# Reading the interface between a minibinder and a DUF6916 protein

The starting design is a 74-residue helical minibinder that lays its first and third helices across the strands and nearby loops of its target, a DUF6916 family protein from an uncultured Litoreibacter species. All structures and outcomes here are computed predictions, and none has been measured in an experiment.

Target sequence: MFDFEPDHFEQIIGQQVLVSDGQNQLTLIVEDVKIRDKGPATSSLGAPATPSGFRQSFSVGLRGPVDPILPDRVCQMELPRFGVHELFISPYSADDAGTYYEIVFA

Starting design: SNPRDEAFDLARRRKAELYRMLEEAVAEGLSEEEMERRIEEMAEGWPDGPRAKRIAAQSMYGMMYGFLDEIRRA

Modelled complex:
Amino acid sequence: MFDFEPDHFEQIIGQQVLVSDGQNQLTLIVEDVKIRDKGPATSSLGAPATPSGFRQSFSVGLRGPVDPILPDRVCQMELPRFGVHELFISPYSADDAGTYYEIVFA
Amino acid sequence: SNPRDEAFDLARRRKAELYRMLEEAVAEGLSEEEMERRIEEMAEGWPDGPRAKRIAAQSMYGMMYGFLDEIRRA
Repeated sequence: MFDFEPDHFEQIIGQQVLVSDGQNQLTLIVEDVKIRDKGPATSSLGAPATPSGFRQSFSVGLRGPVDPILPDRVCQMELPRFGVHELFISPYSADDAGTYYEIVFA
Repeated sequence: SNPRDEAFDLARRRKAELYRMLEEAVAEGLSEEEMERRIEEMAEGWPDGPRAKRIAAQSMYGMMYGFLDEIRRA
């Protein structure tokens, strides 16, 4: 399993990615990476309760054509340099320049 | 119906369900562990096989962490 970090997507900002949901194929452009969540790290999945531990999450913003739109689901993405991966892609906004998606990583 | 509107409606509905659950869990004083368990239950309703369900759950964990960060700042 490839373990994504923010800098993997920062390396391909402005580049095209191919996305498929099994019936539709679209080209999206990676627009930005937002890093957040500098708070205390606690998790039921076995993360320790550390006095200074913080979890870091990030999101990747992408822009696609105005139409067609990808529905909210897990899609296959072919990333420059990093190959094909299954990622959860969600549309959140649109304007006359395109439809905007996010991928959220824990 | 318009496929564009249907896609946004689906995405909005799923996120609203998640955030509503998180708001209720915080109001009830539930732990992150309890919220994570509820996220896993929501993911079991996700279409496709077990791999897709795990990917959906991981994305919802990320959304939960962002939500909790926002309410801690409020």

In binder helix 1, Phe8 rests on target Ile69 and the stretch from Pro91 to Ala94, while Arg4, Arg14 and Lys15 pair with acidic target residues. Helix 3 covers target Val74, Leu87, Phe88 and Val104. Each candidate is made by editing the parent sequence, the best binder so far, and is judged against it.

## 1. Arg4Ile

What happens when Arg4Ile puts a branched hydrocarbon at the start of helix 1?

Result: The edit is computed to be unfavorable and is dropped. The arginine forms a salt bridge with target Asp67, hydrogen-bonds to target Thr99 and the Val66 backbone, and lies against target Ile69. Isoleucine cannot supply those polar links, which may be why the candidate has no reliable placement.

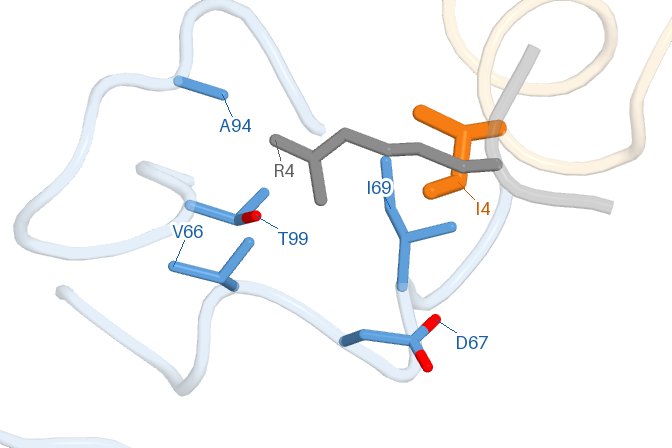
Arg4Ile near target Val66, Asp67, Ile69 and Thr99, with the old side chain gray, the new one orange and target residues blue. Each close-up shows one of several predicted models, with close polar atoms joined by dashes; the description keeps to bonds found in a majority of the models.

## 2. Ser59Leu

How does Ser59Leu, a larger, nonpolar side chain in helix 3, fare?

Result: This candidate is computed to be unfavorable, so serine stays. Serine sits against target Phe88, whereas with leucine the binding arrangement becomes uncertain. The space may be too tight for it.

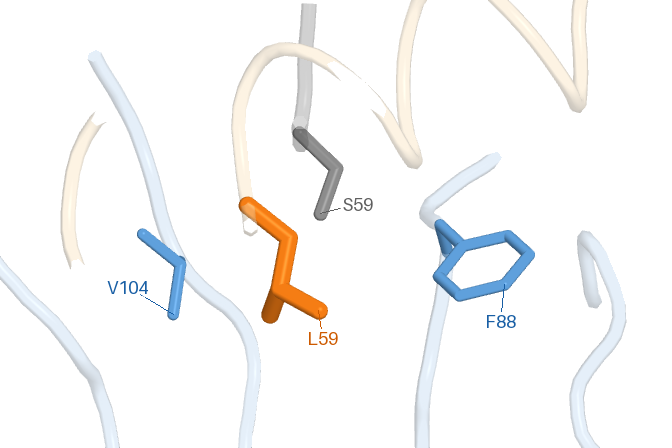
Ser59Leu beside target Phe88 and Val104.

## 3. Ala52Val

Does the added bulk of Ala52Val in helix 3 matter?

Result: The edit is computed to be about neutral and is not kept. Both side chains rest on target Val74, so valine finds no new partner. Elsewhere, binder Asp48 loses its salt bridge to target Arg73.

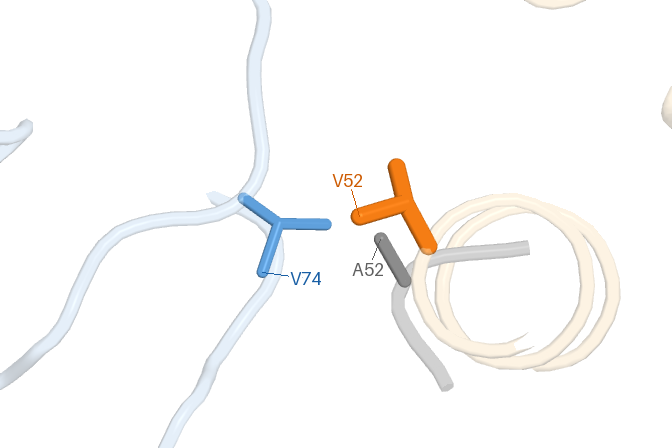
Ala52Val next to target Val74.

## 4. Lys15Leu

What follows when Lys15Leu removes a charge from helix 1?

Result: The change is computed to be unfavorable, and the parent sequence stands. Lysine hydrogen-bonds to target Ser90 and pairs with target Glu102. The leucine version cannot be placed with confidence, suggesting that this polar patch needs the amino group.

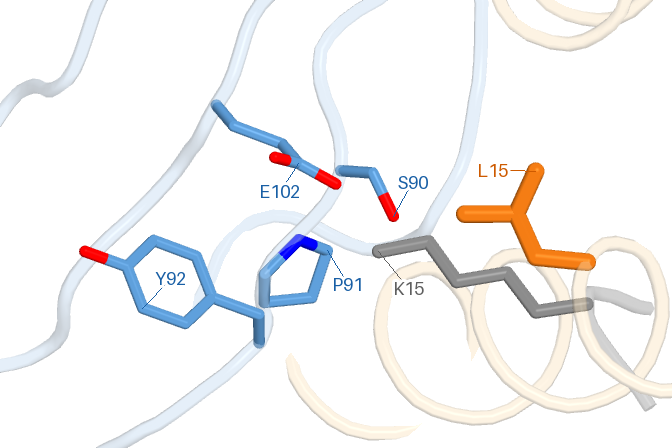
Lys15Leu, overlaid on the parent's pose, with target Ser90, Tyr92 and Glu102.

## 5. Ala11Leu

How does helix 1 respond to Ala11Leu?

Result: Leucine is computed to be unfavorable here and is discarded. Alanine's methyl group tucks against target Asp72 and Pro91. No dependable complex emerges with leucine, perhaps because it holds the helix away from the surface.

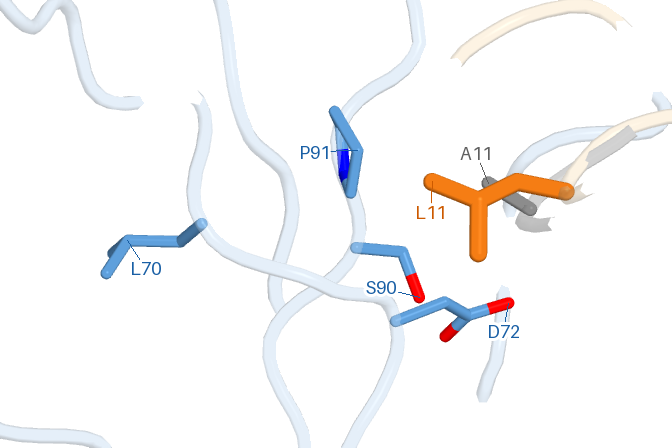
Ala11Leu among target Leu70, Asp72, Ser90 and Pro91.

## 6. Arg14Ala

What is the effect of shortening a helix 1 side chain with Arg14Ala?

Result: The computed outcome is essentially unchanged, and arginine remains. It forms a salt bridge with target Asp72 and hydrogen-bonds to that residue's backbone, while alanine only grazes it. Those links appear dispensable here, although a new contact between binder Gln58 and target Met1 may compensate.

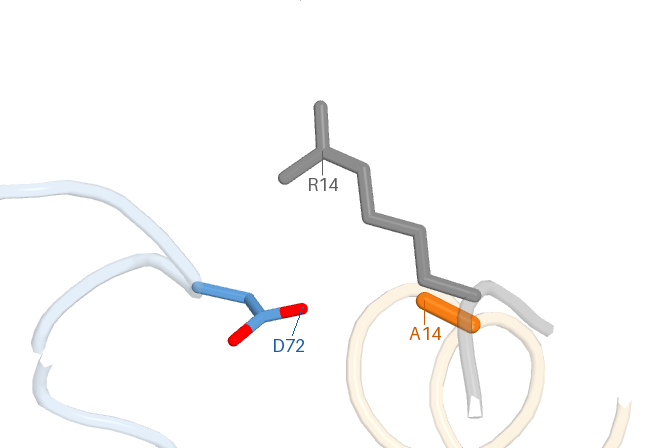
Arg14Ala facing target Asp72.

## 7. Tyr61Ile

What does Tyr61Ile, trading a ring for a branched chain in helix 3, do?

Result: The edit is computed to be favorable and enters the parent sequence. Both residues merely brush target Ala106, so their own contacts do not explain it. Nearby, binder Ser59 gains a hydrogen bond to the target Val104 backbone, and the backbone of binder Gly62 bonds to target Ser57. Helix 3 may be seating better, even though binder Asp48 loses its bridge to target Arg73.

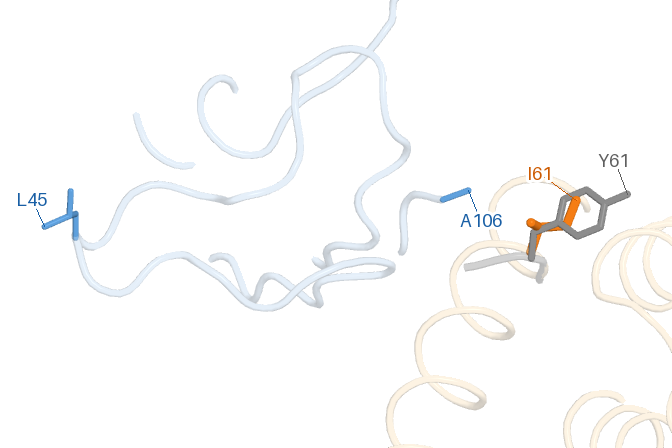
Tyr61Ile with target Leu45 and Ala106.

## 8. Arg4Leu/Met63Ile/Asp69Glu

How does Arg4Leu/Met63Ile/Asp69Glu, spanning helices 1 and 3, compare?

Result: The combination is computed to be unfavorable, and none of it is kept. In the parent, Arg4 makes its polar links, Met63 touches target Val104, and Asp69 skims target Asp37. The candidate has no trustworthy pose. Given candidate 1, losing Arg4 is a likely cause, but the effects cannot be separated.

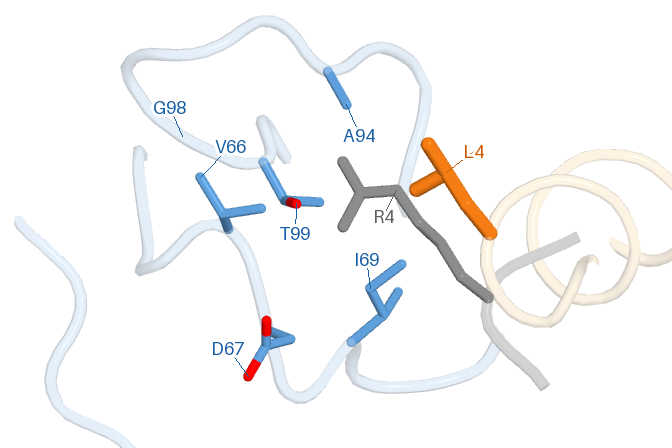
Arg4Leu near target Val66, Asp67, Ile69 and Thr99.

## 9. Ser59Asp

What if Ser59Asp brings a negative charge to the contact face of helix 3?

Result: Aspartate is computed to be unfavorable and is set aside. It still meets target Phe88 but lacks serine's hydrogen bond to the target Val104 backbone. Hydrogen bonds from binder Gly62 to target Ser57 and from binder Arg14 to target Asp72 also disappear. Taken with Ser59Leu, this suggests a site for a small, uncharged residue.

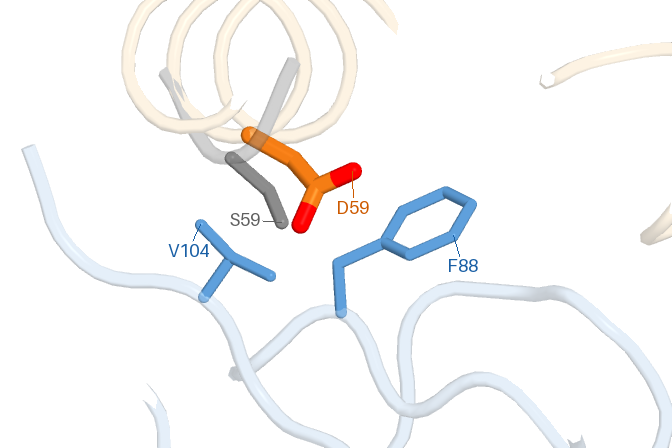
Ser59Asp beside target Phe88 and Val104.

## 10. Ile55Met

How does the longer, unbranched chain of Ile55Met fare in helix 3?

Result: The swap is computed to be unfavorable, leaving isoleucine in place. Methionine keeps target Val74 and Leu87 but gives up Glu86, and the binder shifts. Its Trp46 gains contact with target Asp72, while helix 1 loses contacts with target Ile69 and Asp72. Isoleucine's shape may help keep both helices in register.

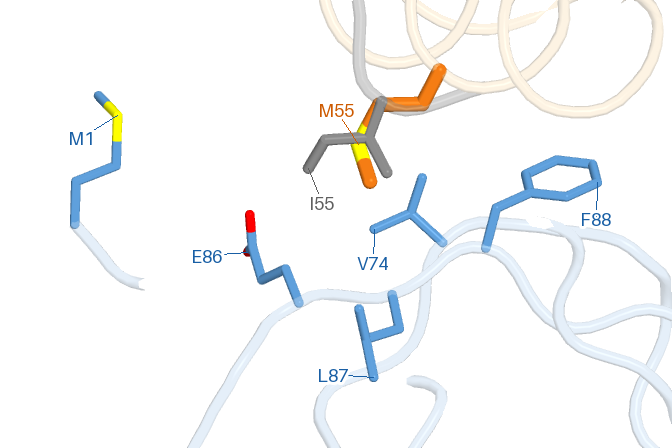
Ile55Met among target Val74, Glu86, Leu87 and Phe88.

## 11. Ala56Met

What comes of extending a helix 3 side chain with Ala56Met?

Result: This edit is computed to be strongly favorable and is carried forward. Alanine touches target Phe88, and methionine reaches target Val74 as well, plausibly filling nonpolar space between them. Binder Asp48 regains its bridge to target Arg73, while binder Trp46 and Tyr65 lose contact with target Phe88 and Arg55, respectively.

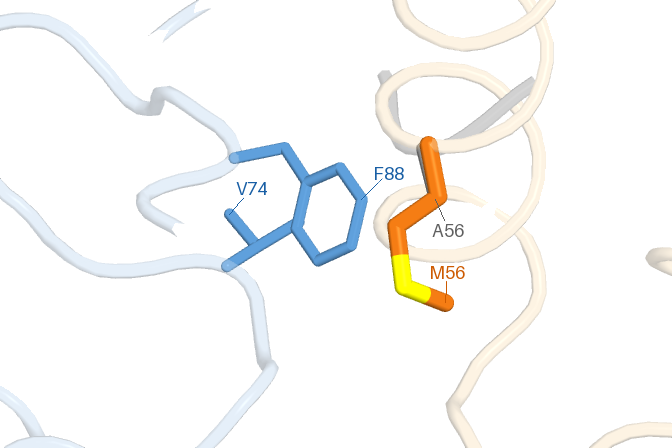
Ala56Met with target Val74 and Phe88.

## 12. Asp48Lys

What does reversing a charge in the binder loop with Asp48Lys do?

Result: The reversal is computed to be strongly unfavorable and is rejected. Aspartate pairs with target Arg73, but lysine finds no lasting partner. Binder Leu10 and Ala11 come off target Asp72, and binder Ala52 off target Val74, although contacts appear at target Pro71 and Arg36. Earlier candidates tolerate losing the bridge, so repulsion from Arg73 is the likelier explanation.

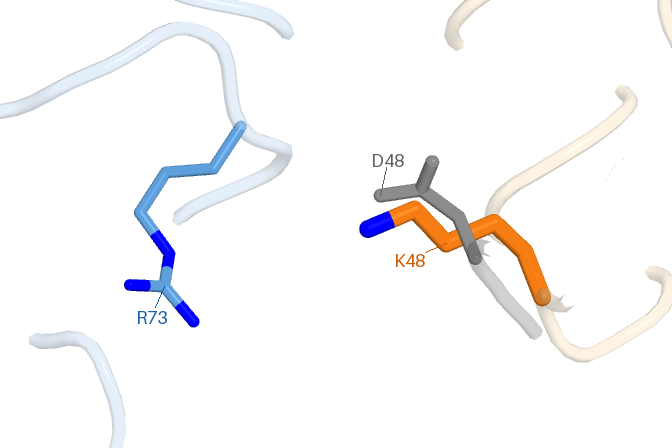
Asp48Lys near target Arg73.

## 13. Asp69Glu

How does Asp69Glu, late in helix 3, behave alone?

Result: It is computed to be roughly neutral, so the parent sequence stands. Aspartate skims target Arg36 and Asp37. Glutamate settles against Arg36 but also brings its negative charge close to Asp37, and these effects may cancel.

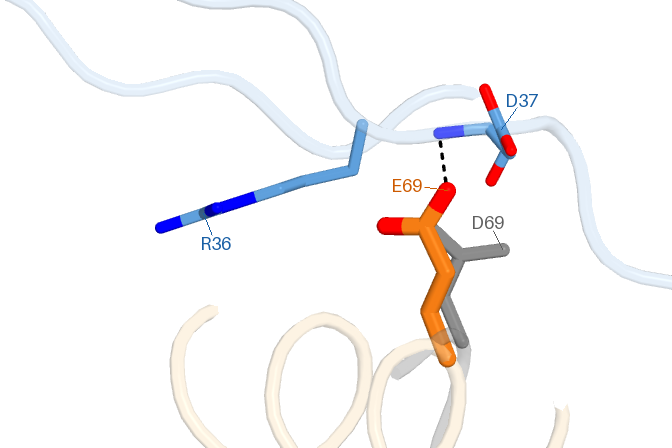
Asp69Glu beside target Arg36 and Asp37.

## 14. Gln58Glu

Does Gln58Glu, turning a helix 3 amide into an acid, make a difference?

Result: No clear difference is computed, and glutamine is retained. Either residue makes only glancing contact with target Ala106, so the charge probably has little to act on.

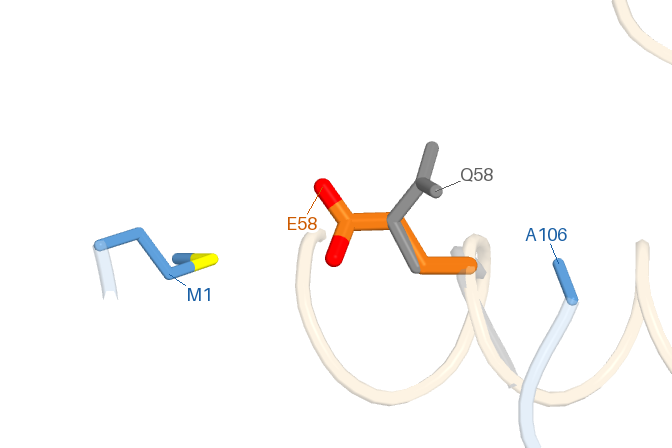
Gln58Glu with target Met1 and Ala106.

## 15. Phe8Asp

What happens when Phe8Asp replaces a ring in helix 1 with a short acid?

Result: The edit is computed to be strongly unfavorable and is dropped. Phenylalanine covers target Ile69, Pro91, Tyr92, Ser93 and Ala94, and with aspartate no convincing placement is found. A carboxylate would leave this patch unfilled and is costly to bury.

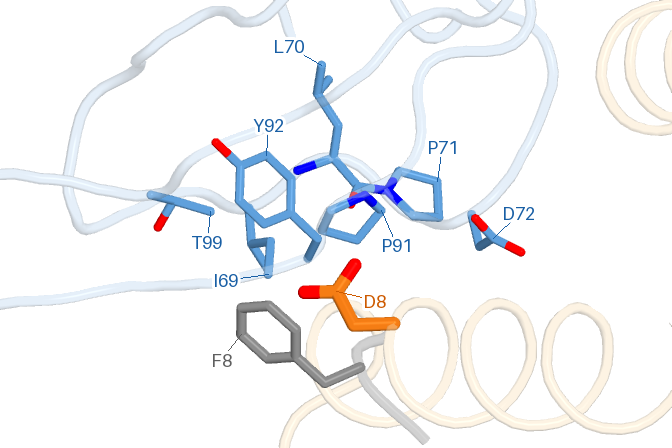
Phe8Asp, overlaid on the parent's pose, with target Ile69, Pro71, Pro91 and Tyr92.

## 16. Arg14Gly

How does helix 1 fare when Arg14Gly removes a side chain entirely?

Result: Glycine is computed to be highly unfavorable, so arginine stays. The links to target Asp72 vanish, and glycine holds no persistent contact. Since alanine is tolerated, glycine's tendency to destabilize helices is a plausible cause, though the parent sequence has also changed since candidate 6.

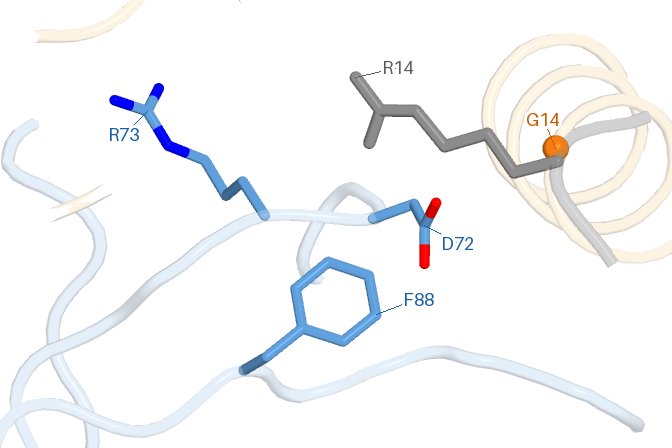
Arg14Gly near target Asp72, Arg73 and Phe88.

## 17. Asp48Glu/Met63Leu/Arg72Glu

What is the joint effect of Asp48Glu/Met63Leu/Arg72Glu in the binder's loop and helix 3?

Result: Together the edits are computed to be favorable, and all are adopted. Position 48 trades its bridge to target Arg73 for a light touch on target Asp72. Leu63 rests on target Val104, as methionine does, and binder position 72 loses its faint contact with target Asp37. Binder Arg4, Ala7 and Met60 gain packing against target Val66, Pro71 and Phe88, respectively, while binder Tyr65 leaves target Lys38. Closer packing may account for the gain, but no single edit can be credited.

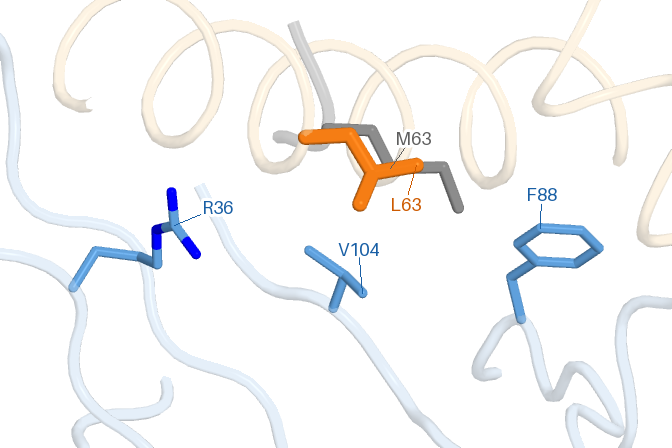
Met63Leu with target Arg36, Phe88 and Val104.

## The resulting design

Candidate 17 is the best overall. It carries Asp48Glu/Ala56Met/Tyr61Ile/Met63Leu/Arg72Glu and is computed to be far more favorable than the starting design, with a confidently predicted interface.

Final sequence: SNPRDEAFDLARRRKAELYRMLEEAVAEGLSEEEMERRIEEMAEGWPEGPRAKRIMAQSMIGLMYGFLDEIERA

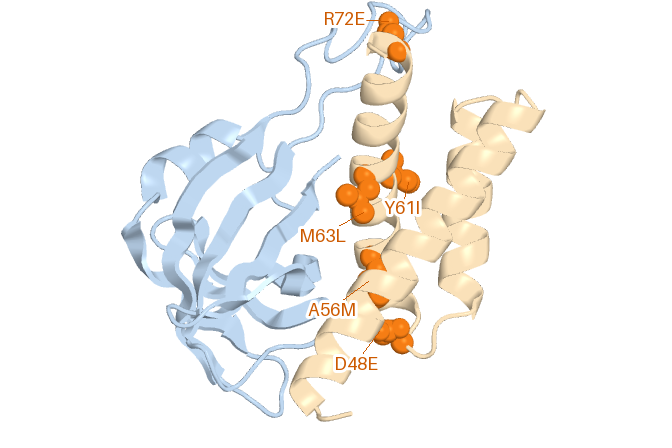
The final complex, with the target pale blue, the binder pale orange and side chains that differ from the start as orange spheres.

## What this target wants from a binder

The predictions favor nonpolar packing bordered by complementary charges. On binder helix 1, that means aromatic Phe8 over the target's Ile69 and Pro91 patch, small Ala11 beside it, and positive Arg4 and Lys15 facing target Asp67 and Glu102. Binder position 14 seems to need a helix-forming residue more than a salt bridge.

On binder helix 3, they favor branched Ile55 and long, nonpolar Met56 over target Val74, Leu87 and Phe88, with Ala56Met giving the largest computed gain. Small, neutral Ser59 suits the close approach to target Val104. Isoleucine is preferred to tyrosine at binder position 61, possibly through an indirect effect, while Glu48, Leu63 and Glu72 are supported only as a set.

The predictions argue against hydrophobic replacements at binder positions 4 and 15, leucine's bulk at 11 or 59, acids at 8 or 59, glycine at 14, methionine at 55, and a positive charge at 48 near target Arg73.